# Side-chain requirements of a minibinder directed at a BON domain-containing protein

The starting design was an 89-residue minibinder that rested its second and third helices on a largely helical face of the target, a BON domain-containing protein from Paracoccaceae.

Target sequence: MGTDDLPPRADDGMMARVLAALGDPALGLADLQVEYIEDTIVLRGRAPSEERREAATALAQAASGAAGVENRIRVG

Starting design: SEEEEEEAAALVDEILDRLQEIVDRSTGLSEEERRSKRAALSFFREKMRDKEGIGEAISLLANMLASFSPELAREDVEELVKLIRKALQ

Co-folded model of the target and the binder:
Amino acid sequence: MGTDDLPPRADDGMMARVLAALGDPALGLADLQVEYIEDTIVLRGRAPSEERREAATALAQAASGAAGVENRIRVG
Amino acid sequence: SEEEEEEAAALVDEILDRLQEIVDRSTGLSEEERRSKRAALSFFREKMRDKEGIGEAISLLANMLASFSPELAREDVEELVKLIRKALQ
Repeated sequence: MGTDDLPPRADDGMMARVLAALGDPALGLADLQVEYIEDTIVLRGRAPSEERREAATALAQAASGAAGVENRIRVG
Repeated sequence: SEEEEEEAAALVDEILDRLQEIVDRSTGLSEEERRSKRAALSFFREKMRDKEGIGEAISLLANMLASFSPELAREDVEELVKLIRKALQ
């Protein structure tokens, strides 16, 4: 029995684009984890400030084109 | 060349200024969305001081333009698309 639930092709490329955008050292995110669950991108990790945490949502949306982003990054 | 780099940076700065005005005036954004987009634009403006990232920044700005539709006037979209294409050359 093989796996029947392959993610959409856009999902694979989309995750790579989000990781690249959020992995910029100038953004300062640490322990970054990105998941795609039920059409929503979920972000986890640590940010150096609330502003950088908030920036991550819009950057993920811009990189992915996804309608929903759930930002669970912690400041600190 | 140094002149081509200055022209690209100026175009990116103009795009950021236009997007900032749209974010500030938009009625289609929640307060959370507005804060997030403002924060992202602030990051892009800082990133522009780092010449190595301009191409990637332009690509992300183009995607943000698409995410602001339909809040943008058609004329603004056409102008922003022209600026983005010019900056990418």

All structures and binding outcomes reported here were computed, and none was measured.

The binder's Ala40, Phe43 and Phe44 gathered around target Leu59, with Phe43 also reaching target Asp24, Ala26 and Leu27. Binder Ala39 lay against target Glu51, Glu54 and Ala55, while Leu60, Asn63 and Met64 of helix 3 covered target Ala62 and Ala63. Salt bridges joined binder Arg35, Glu46 and Lys47 to target Glu54, Arg52 and Asp24, respectively. Binder Ser36 hydrogen-bonded to the target backbone at Glu54 and Ala58, and binder Ser42 to target Glu51.

Each variant was built on the best design so far, termed the reference, and its substitutions were retained only if it surpassed that design. Below, residues belong to the binder unless assigned to the target.

## 1. p.Ala40Leu/p.Ser42Glu/p.Glu46Leu/p.Leu60Tyr

The starting design received p.Ala40Leu/p.Ser42Glu/p.Glu46Leu/p.Leu60Tyr, and the predicted outcome for binding was a decline. Leu40 reached more of the target helix, and Tyr60 shifted to target Ala21 and Leu59. However, Glu42 placed a like charge beside target Glu51, Leu46 gave up the salt bridge to target Arg52, and Ser36 lost its backbone hydrogen bonds. These polar costs probably outweighed the added packing.

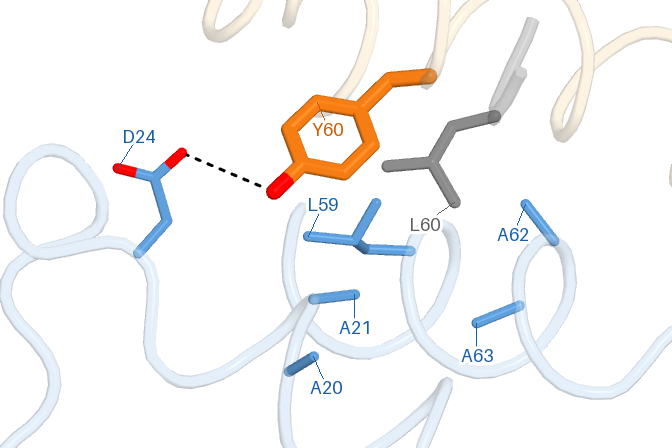
The p.Leu60Tyr site near target Ala21, Leu59 and Ala63, with the old side chain gray, the new one orange and target residues blue. The close-ups each come from a single predicted structure, whose polar contacts are dashed; only those that persist from model to model count as bonds in the text.

## 2. p.Arg35Glu/p.Glu46Gln

Bearing p.Arg35Glu/p.Glu46Gln, the binder was predicted to bind far less strongly, and it could not be placed reliably on the target. Both original residues had formed salt bridges. Glu35 would presumably repel target Glu54, while neutral Gln46 would offer target Arg52 no countercharge.

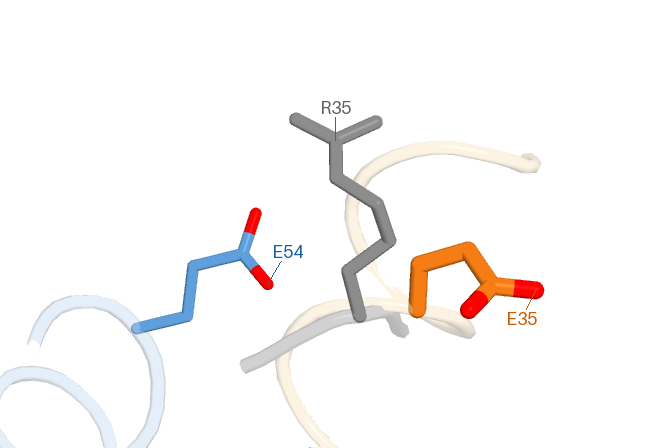
The p.Arg35Glu substitution beside target Glu54, overlaid on the reference pose.

## 3. p.Ala39Thr/p.Phe44Met

Introducing p.Ala39Thr/p.Phe44Met sharply decreased predicted affinity and left the binding mode uncertain. Ala39 had fitted against target Glu51, Glu54 and Ala55, where a branched threonine may have lacked room. Methionine also removed the ring that had met target Leu59, and the two effects could not be separated.

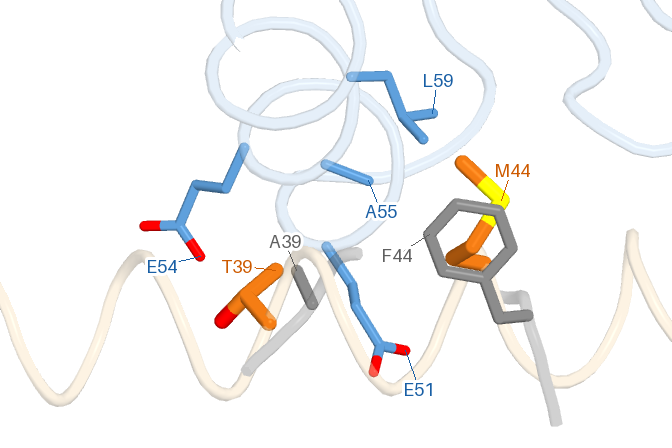
The p.Ala39Thr/p.Phe44Met pair in the reference pose, with target Glu51, Glu54, Ala55 and Leu59.

## 4. p.Lys37Arg/p.Phe43Tyr

The p.Lys37Arg/p.Phe43Tyr variant looked like an improvement in the predictions and became the reference. Tyr43 preserved the ring's packing against target Ala26, Leu27 and Leu59, reached target Arg52 and hydrogen-bonded to target Asp24. Tyrosine plausibly suited this hydrophobic patch with its charged rim. Arg37, like the lysine before it, only grazed target Ala58, although a contribution from it could not be excluded.

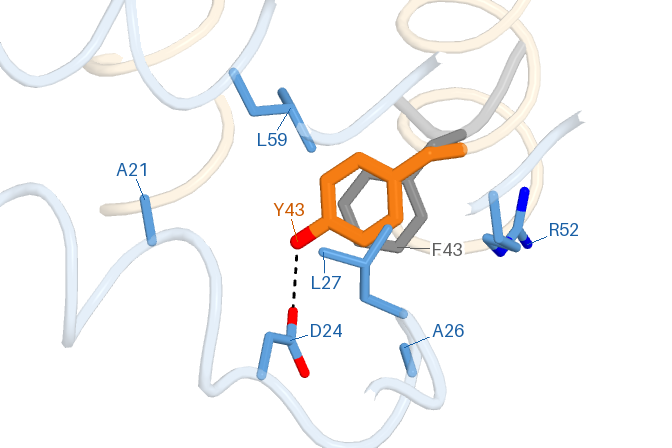
The p.Phe43Tyr site among target Asp24, Ala26, Leu27, Arg52 and Leu59.

## 5. p.Ala40Phe/p.Tyr43Leu/p.Met64Val/p.Lys82Glu

For p.Ala40Phe/p.Tyr43Leu/p.Met64Val/p.Lys82Glu, computed affinity declined steeply, and no dependable complex emerged. Leu43 lacked both the ring and the hydroxyl that had engaged the patch around target Asp24, and Phe40 may have crowded target Leu59. Val64 shortened a side chain that had touched target Ala62, whereas Lys82 had made no lasting contact.

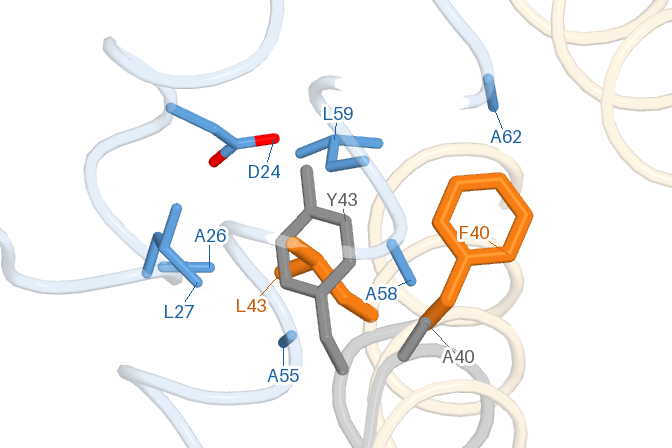
The p.Ala40Phe/p.Tyr43Leu pair near target Asp24, Leu27, Ala55 and Leu59.

## 6. p.Arg35His/p.Ser36Phe/p.Ala39Arg/p.Met64Trp

The reference was altered by p.Arg35His/p.Ser36Phe/p.Ala39Arg/p.Met64Trp, and the result was a large decline in modelled binding. Its position on the target was unresolved. Ser36 and Ala39 had sat close to the target helix around Glu54, so bulky replacements probably obstructed that approach. Histidine was also unlikely to sustain the Arg35 salt bridge, and Trp64 added bulk where methionine had met target Ala62.

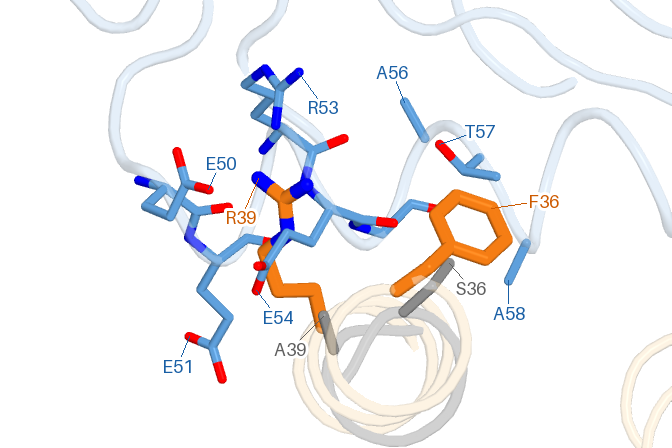
The p.Ser36Phe/p.Ala39Arg pair superposed on the reference pose, by target Glu54, Ala55 and Ala58.

## 7. p.Ser36Asn/p.Leu60Arg

With p.Ser36Asn/p.Leu60Arg, the binder was expected to bind much more weakly, and its orientation was uncertain. In the reference, Leu60 lay among target Ala21, Leu59, Ala62 and Ala63, a nonpolar surface probably ill suited to arginine. Asparagine, although polar, may have been too long to reproduce the serine's bonds to the target backbone.

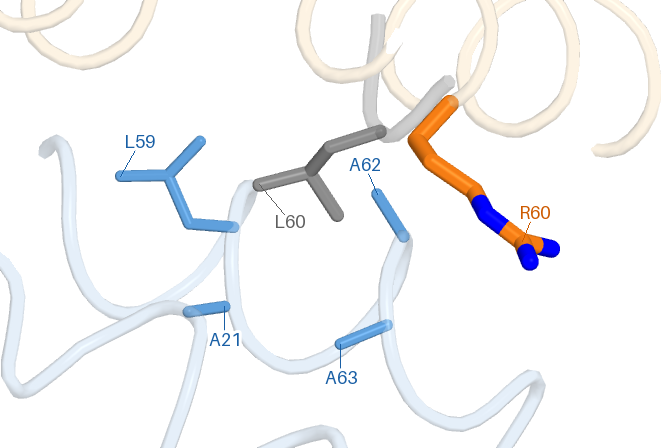
The p.Leu60Arg substitution in the reference pose, facing target Ala21, Leu59, Ala62 and Ala63.

## 8. p.Ala39Tyr/p.Asn63Ser

Introducing p.Ala39Tyr/p.Asn63Ser greatly reduced computed affinity, with no trustworthy placement of the binder. A tyrosine ring probably could not fit where alanine's methyl group had met the target helix. Asn63 had both touched target Ala62 and hydrogen-bonded to its backbone, which the shorter serine might not reach.

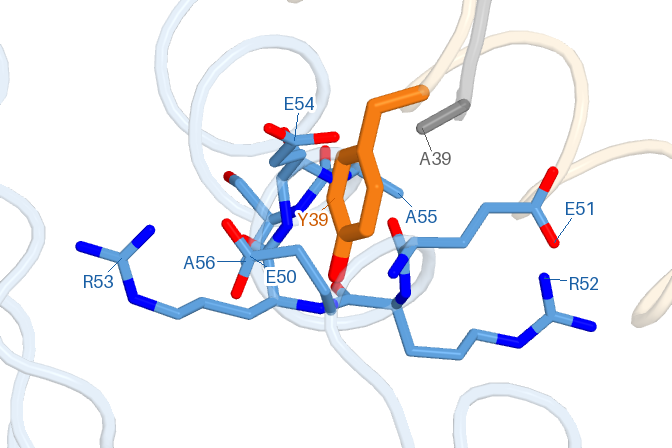
The p.Ala39Tyr substitution laid onto the reference pose, against target Glu51, Glu54 and Ala55.

## 9. p.Glu46Tyr/p.Lys47His

The p.Glu46Tyr/p.Lys47His variant looked like a large step backward in predicted binding. The original salt bridges to target Arg52 and Asp24 disappeared: Tyr46 found no stable partner, and His47 hydrogen-bonded to target Arg52 instead. Phe44 and Leu60 also lost packing. A new bridge from binder Lys51 to target Asp24, and contact between Ser67 and target Ala62, evidently did not compensate.

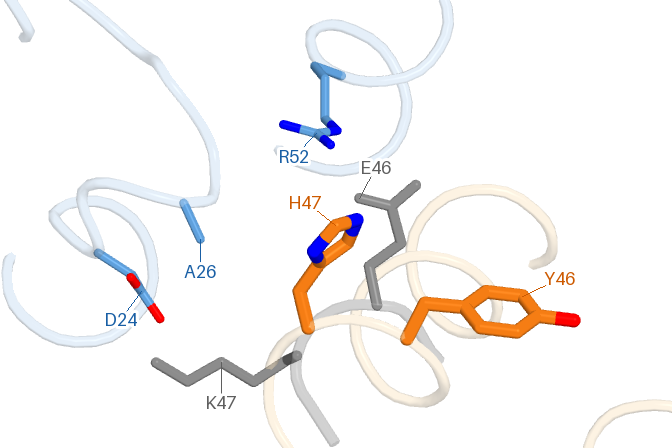
The p.Glu46Tyr/p.Lys47His pair with target Asp24, Ala26 and Arg52.

## 10. p.Arg35Tyr/p.Ser36Met/p.Ala39Lys/p.Tyr43Trp

For p.Arg35Tyr/p.Ser36Met/p.Ala39Lys/p.Tyr43Trp, modelled affinity fell sharply, and the complex was poorly defined. Lys39 might have complemented target Glu51 and Glu54 in charge, but its size probably mattered more. Tyr35 and Met36 removed the groups that had bonded to target Glu54, and Trp43 may have overfilled the patch by target Leu27.

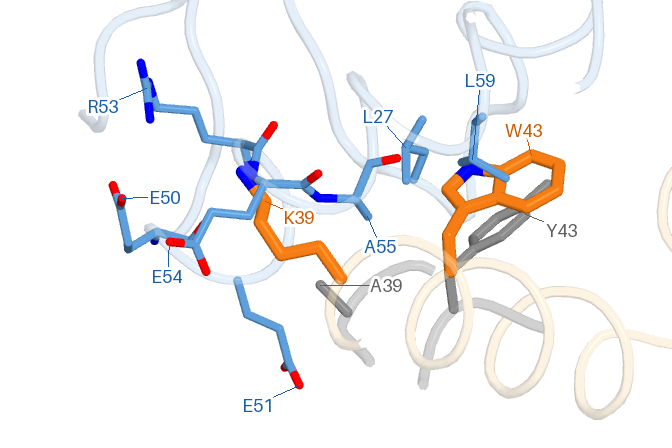
The p.Ala39Lys/p.Tyr43Trp pair in the reference pose, near target Leu27, Glu51, Glu54 and Leu59.

## 11. p.Ser36Met/p.Ala39Lys/p.Leu60Tyr/p.Asn63Met

The binder received p.Ser36Met/p.Ala39Lys/p.Leu60Tyr/p.Asn63Met, and the computed outcome was a severe decline in binding. Although Arg35 and Tyr43 were intact this time, no reliable arrangement was found. This was consistent with crowding at positions 36 and 39, but disturbed packing over target Ala62 and Ala63 could also have contributed.

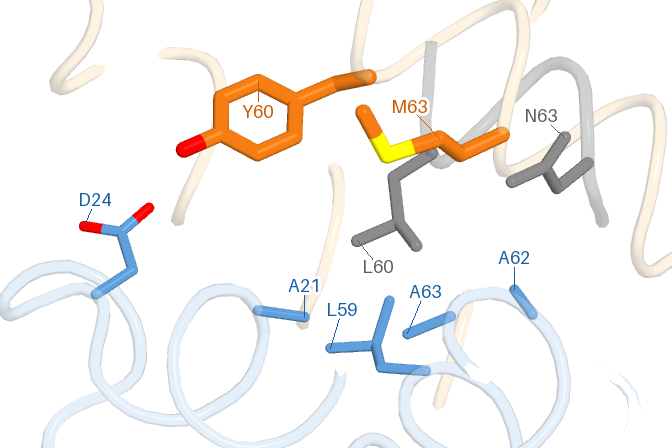
The p.Leu60Tyr/p.Asn63Met pair overlaid on the reference pose, by target Ala21, Ala62 and Ala63.

## 12. p.Ser36Gln/p.Ala39Asp/p.Tyr43Glu/p.Lys47Glu

Carrying p.Ser36Gln/p.Ala39Asp/p.Tyr43Glu/p.Lys47Glu, the binder was predicted to bind far less strongly and had no convincing docked position. Asp39 would have faced target Glu51 and Glu54, while Glu43 and Glu47 replaced partners of target Asp24. Repulsion probably compounded the loss of aromatic packing and the enlargement of position 36.

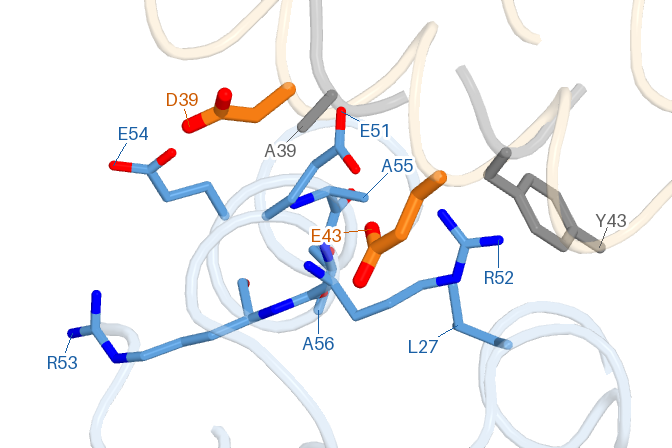
The p.Ala39Asp/p.Tyr43Glu pair in the reference pose, with target Leu27, Glu51, Arg52 and Glu54.

## 13. p.Ser42Asn/p.Tyr43Phe/p.Leu60Arg/p.Met64Tyr

Introducing p.Ser42Asn/p.Tyr43Phe/p.Leu60Arg/p.Met64Tyr decreased predicted affinity. Asn42 kept the hydrogen bond to target Glu51, and Tyr64 still met target Ala62. Phe43 gave up the hydrogen bond to target Asp24, Arg60 merely brushed target Ala20, Ala21 and Asp24, and Asn63 no longer packed against target Ala62. The reduced nonpolar contact from helix 3 was a plausible cause.

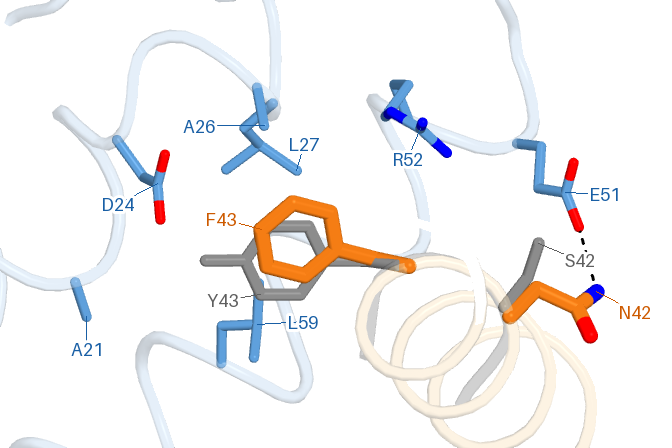
The p.Ser42Asn/p.Tyr43Phe pair near target Asp24, Leu27, Glu51 and Leu59.

## 14. p.Arg35Asp/p.Ala39Arg/p.Phe44Ile/p.Leu60Val

The p.Arg35Asp/p.Ala39Arg/p.Phe44Ile/p.Leu60Val variant appeared to be a major setback for modelled binding, and its contacts could not be assigned. Asp35 reversed the charge opposite target Glu54, and Arg39 probably crowded the same helix. Ile44 and Val60 also shrank two side chains that had rested on target Leu59.

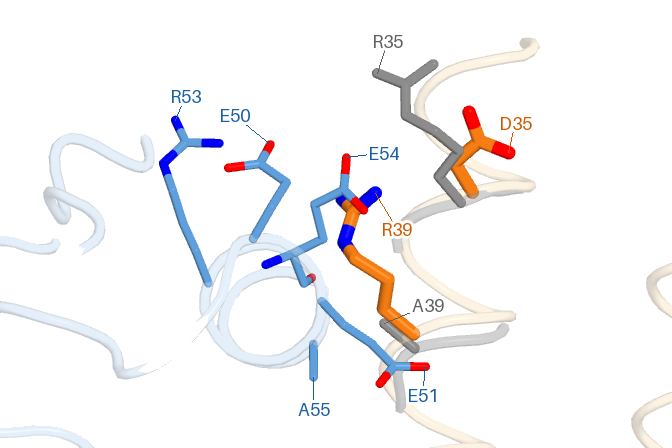
The p.Arg35Asp/p.Ala39Arg pair superposed on the reference pose, beside target Glu51, Glu54 and Ala55.

## 15. p.Leu41Ile/p.Tyr43Phe/p.Phe44Leu/p.Leu60Met

For p.Leu41Ile/p.Tyr43Phe/p.Phe44Leu/p.Leu60Met, predicted affinity improved, and this variant became the reference. Leu44 withdrew from target Leu59, and position 41 remained without a persistent contact. Met60 lay against target Ala21 and Asp24, leaving the leucine's other partners. Elsewhere on helix 3, Asn63, Ser67 and Phe68 gained packing against target Ala63, Ala62 and Ala58, respectively.

The smaller Leu44 and flexible Met60 may have let helix 3 settle differently, although no substitution was tested alone. Phe43 kept the tyrosine's packing without its hydrogen bond to target Asp24, so that bond was dispensable in this setting.

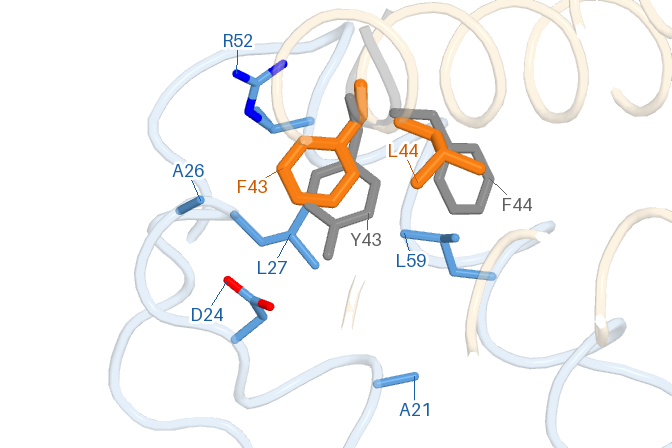
The p.Tyr43Phe/p.Phe44Leu pair with target Asp24, Ala26, Leu27, Arg52 and Leu59.

## 16. p.Phe43Ser/p.Glu46Asp

The new reference received p.Phe43Ser/p.Glu46Asp, and the predicted outcome was a large loss of binding, with no well-defined complex. Serine could hardly replace a ring spanning target Ala26, Leu27, Arg52 and Leu59. Aspartate preserved the charge at position 46 but may have been too short to reach target Arg52.

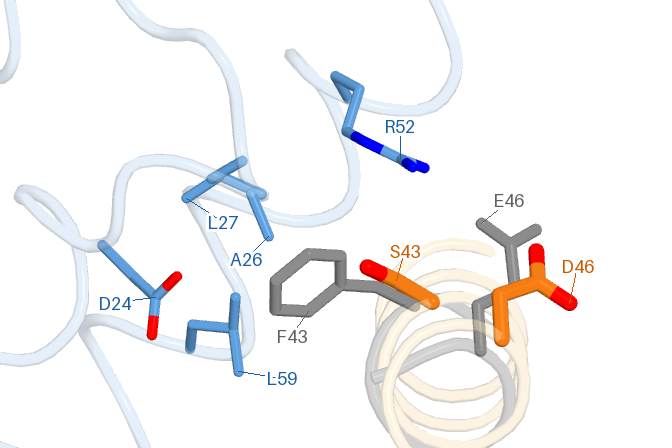
The p.Phe43Ser/p.Glu46Asp pair in the reference pose, near target Ala26, Leu27, Arg52 and Leu59.

## 17. p.Ala39Val/p.Ala40Asp

Bearing p.Ala39Val/p.Ala40Asp, the binder was computed to bind much less strongly and could not be positioned with confidence. Even valine may have been too large for the space beside target Glu54 and Ala55. Asp40 would have pressed a charge against target Leu59, where alanine had made a nonpolar contact.

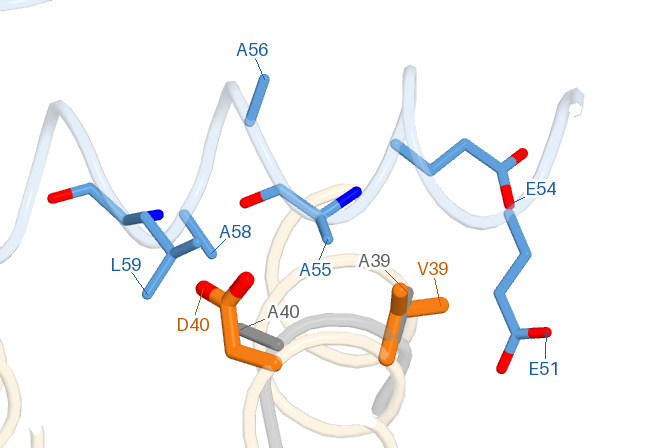
The p.Ala39Val/p.Ala40Asp pair laid onto the reference pose, against target Glu54, Ala55 and Leu59.

## 18. p.Glu46Arg/p.Phe68Tyr

Introducing p.Glu46Arg/p.Phe68Tyr lowered modelled affinity. Arg46 formed a salt bridge with target Glu51 but brought positive charge close to target Arg52, the glutamate's former partner, which also lost contact with Phe43. Tyr68 only skimmed target Ala58 and Gln61, whereas phenylalanine had packed against the former. The replacement bridge apparently did not offset these costs.

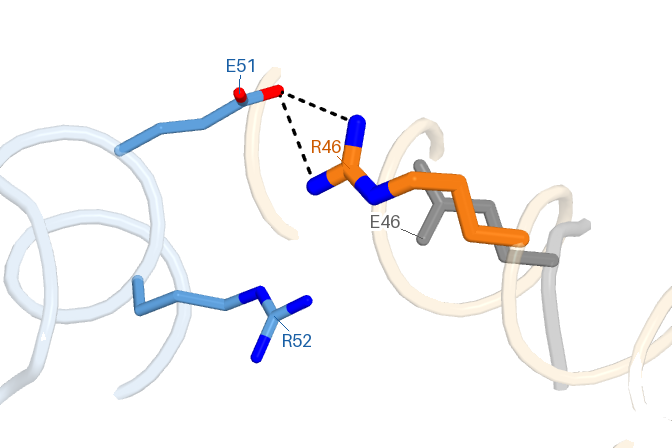
The p.Glu46Arg site with target Glu51 and Arg52.

## The resulting design and the preferences of the target

Variant 15 was the best overall, with a confidently modelled interface and predicted binding far better than that of the starting design. It carried p.Lys37Arg/p.Leu41Ile/p.Phe44Leu/p.Leu60Met, position 43 having returned to phenylalanine.

Final design: SEEEEEEAAALVDEILDRLQEIVDRSTGLSEEERRSRRAAISFLREKMRDKEGIGEAISMLANMLASFSPELAREDVEELVKLIRKALQ

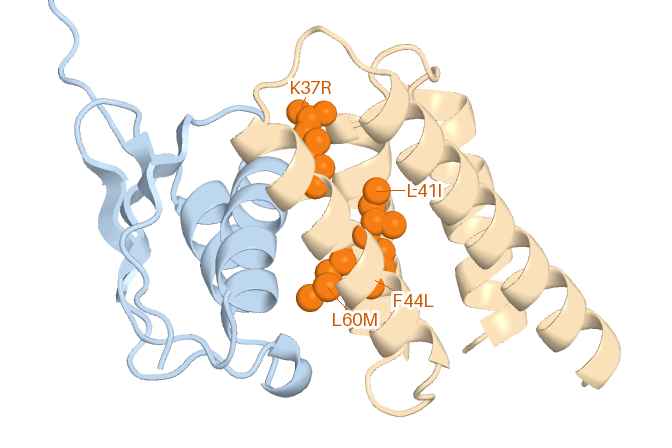
The final complex, with the target pale blue, the binder pale orange and side chains differing from the start as orange spheres.

Because every variant combined substitutions, preferences at single positions remained inferences. On helix 2, the predictions favored phenylalanine or tyrosine at position 43, over target Leu27 and Leu59, and the small Ser36, Ala39 and Ala40 against the target helix. Around this center they favored Arg35, Glu46 and Lys47 opposite target Glu54, Arg52 and Asp24, with a neutral hydrogen-bonding residue at position 42 for target Glu51. On helix 3, they favored methionine or leucine at position 60, best as methionine in the company of Ile41 and Leu44, with Asn63, Ser67 and Phe68 covering the target's alanine-rich surface.

The predictions disfavored added bulk at positions 36, 39 and 40, loss of the ring at 43, and arginine or tyrosine at 60. They likewise argued against replacing the salt-bridging residues or placing like charges beside target Asp24, Glu51, Arg52 and Glu54.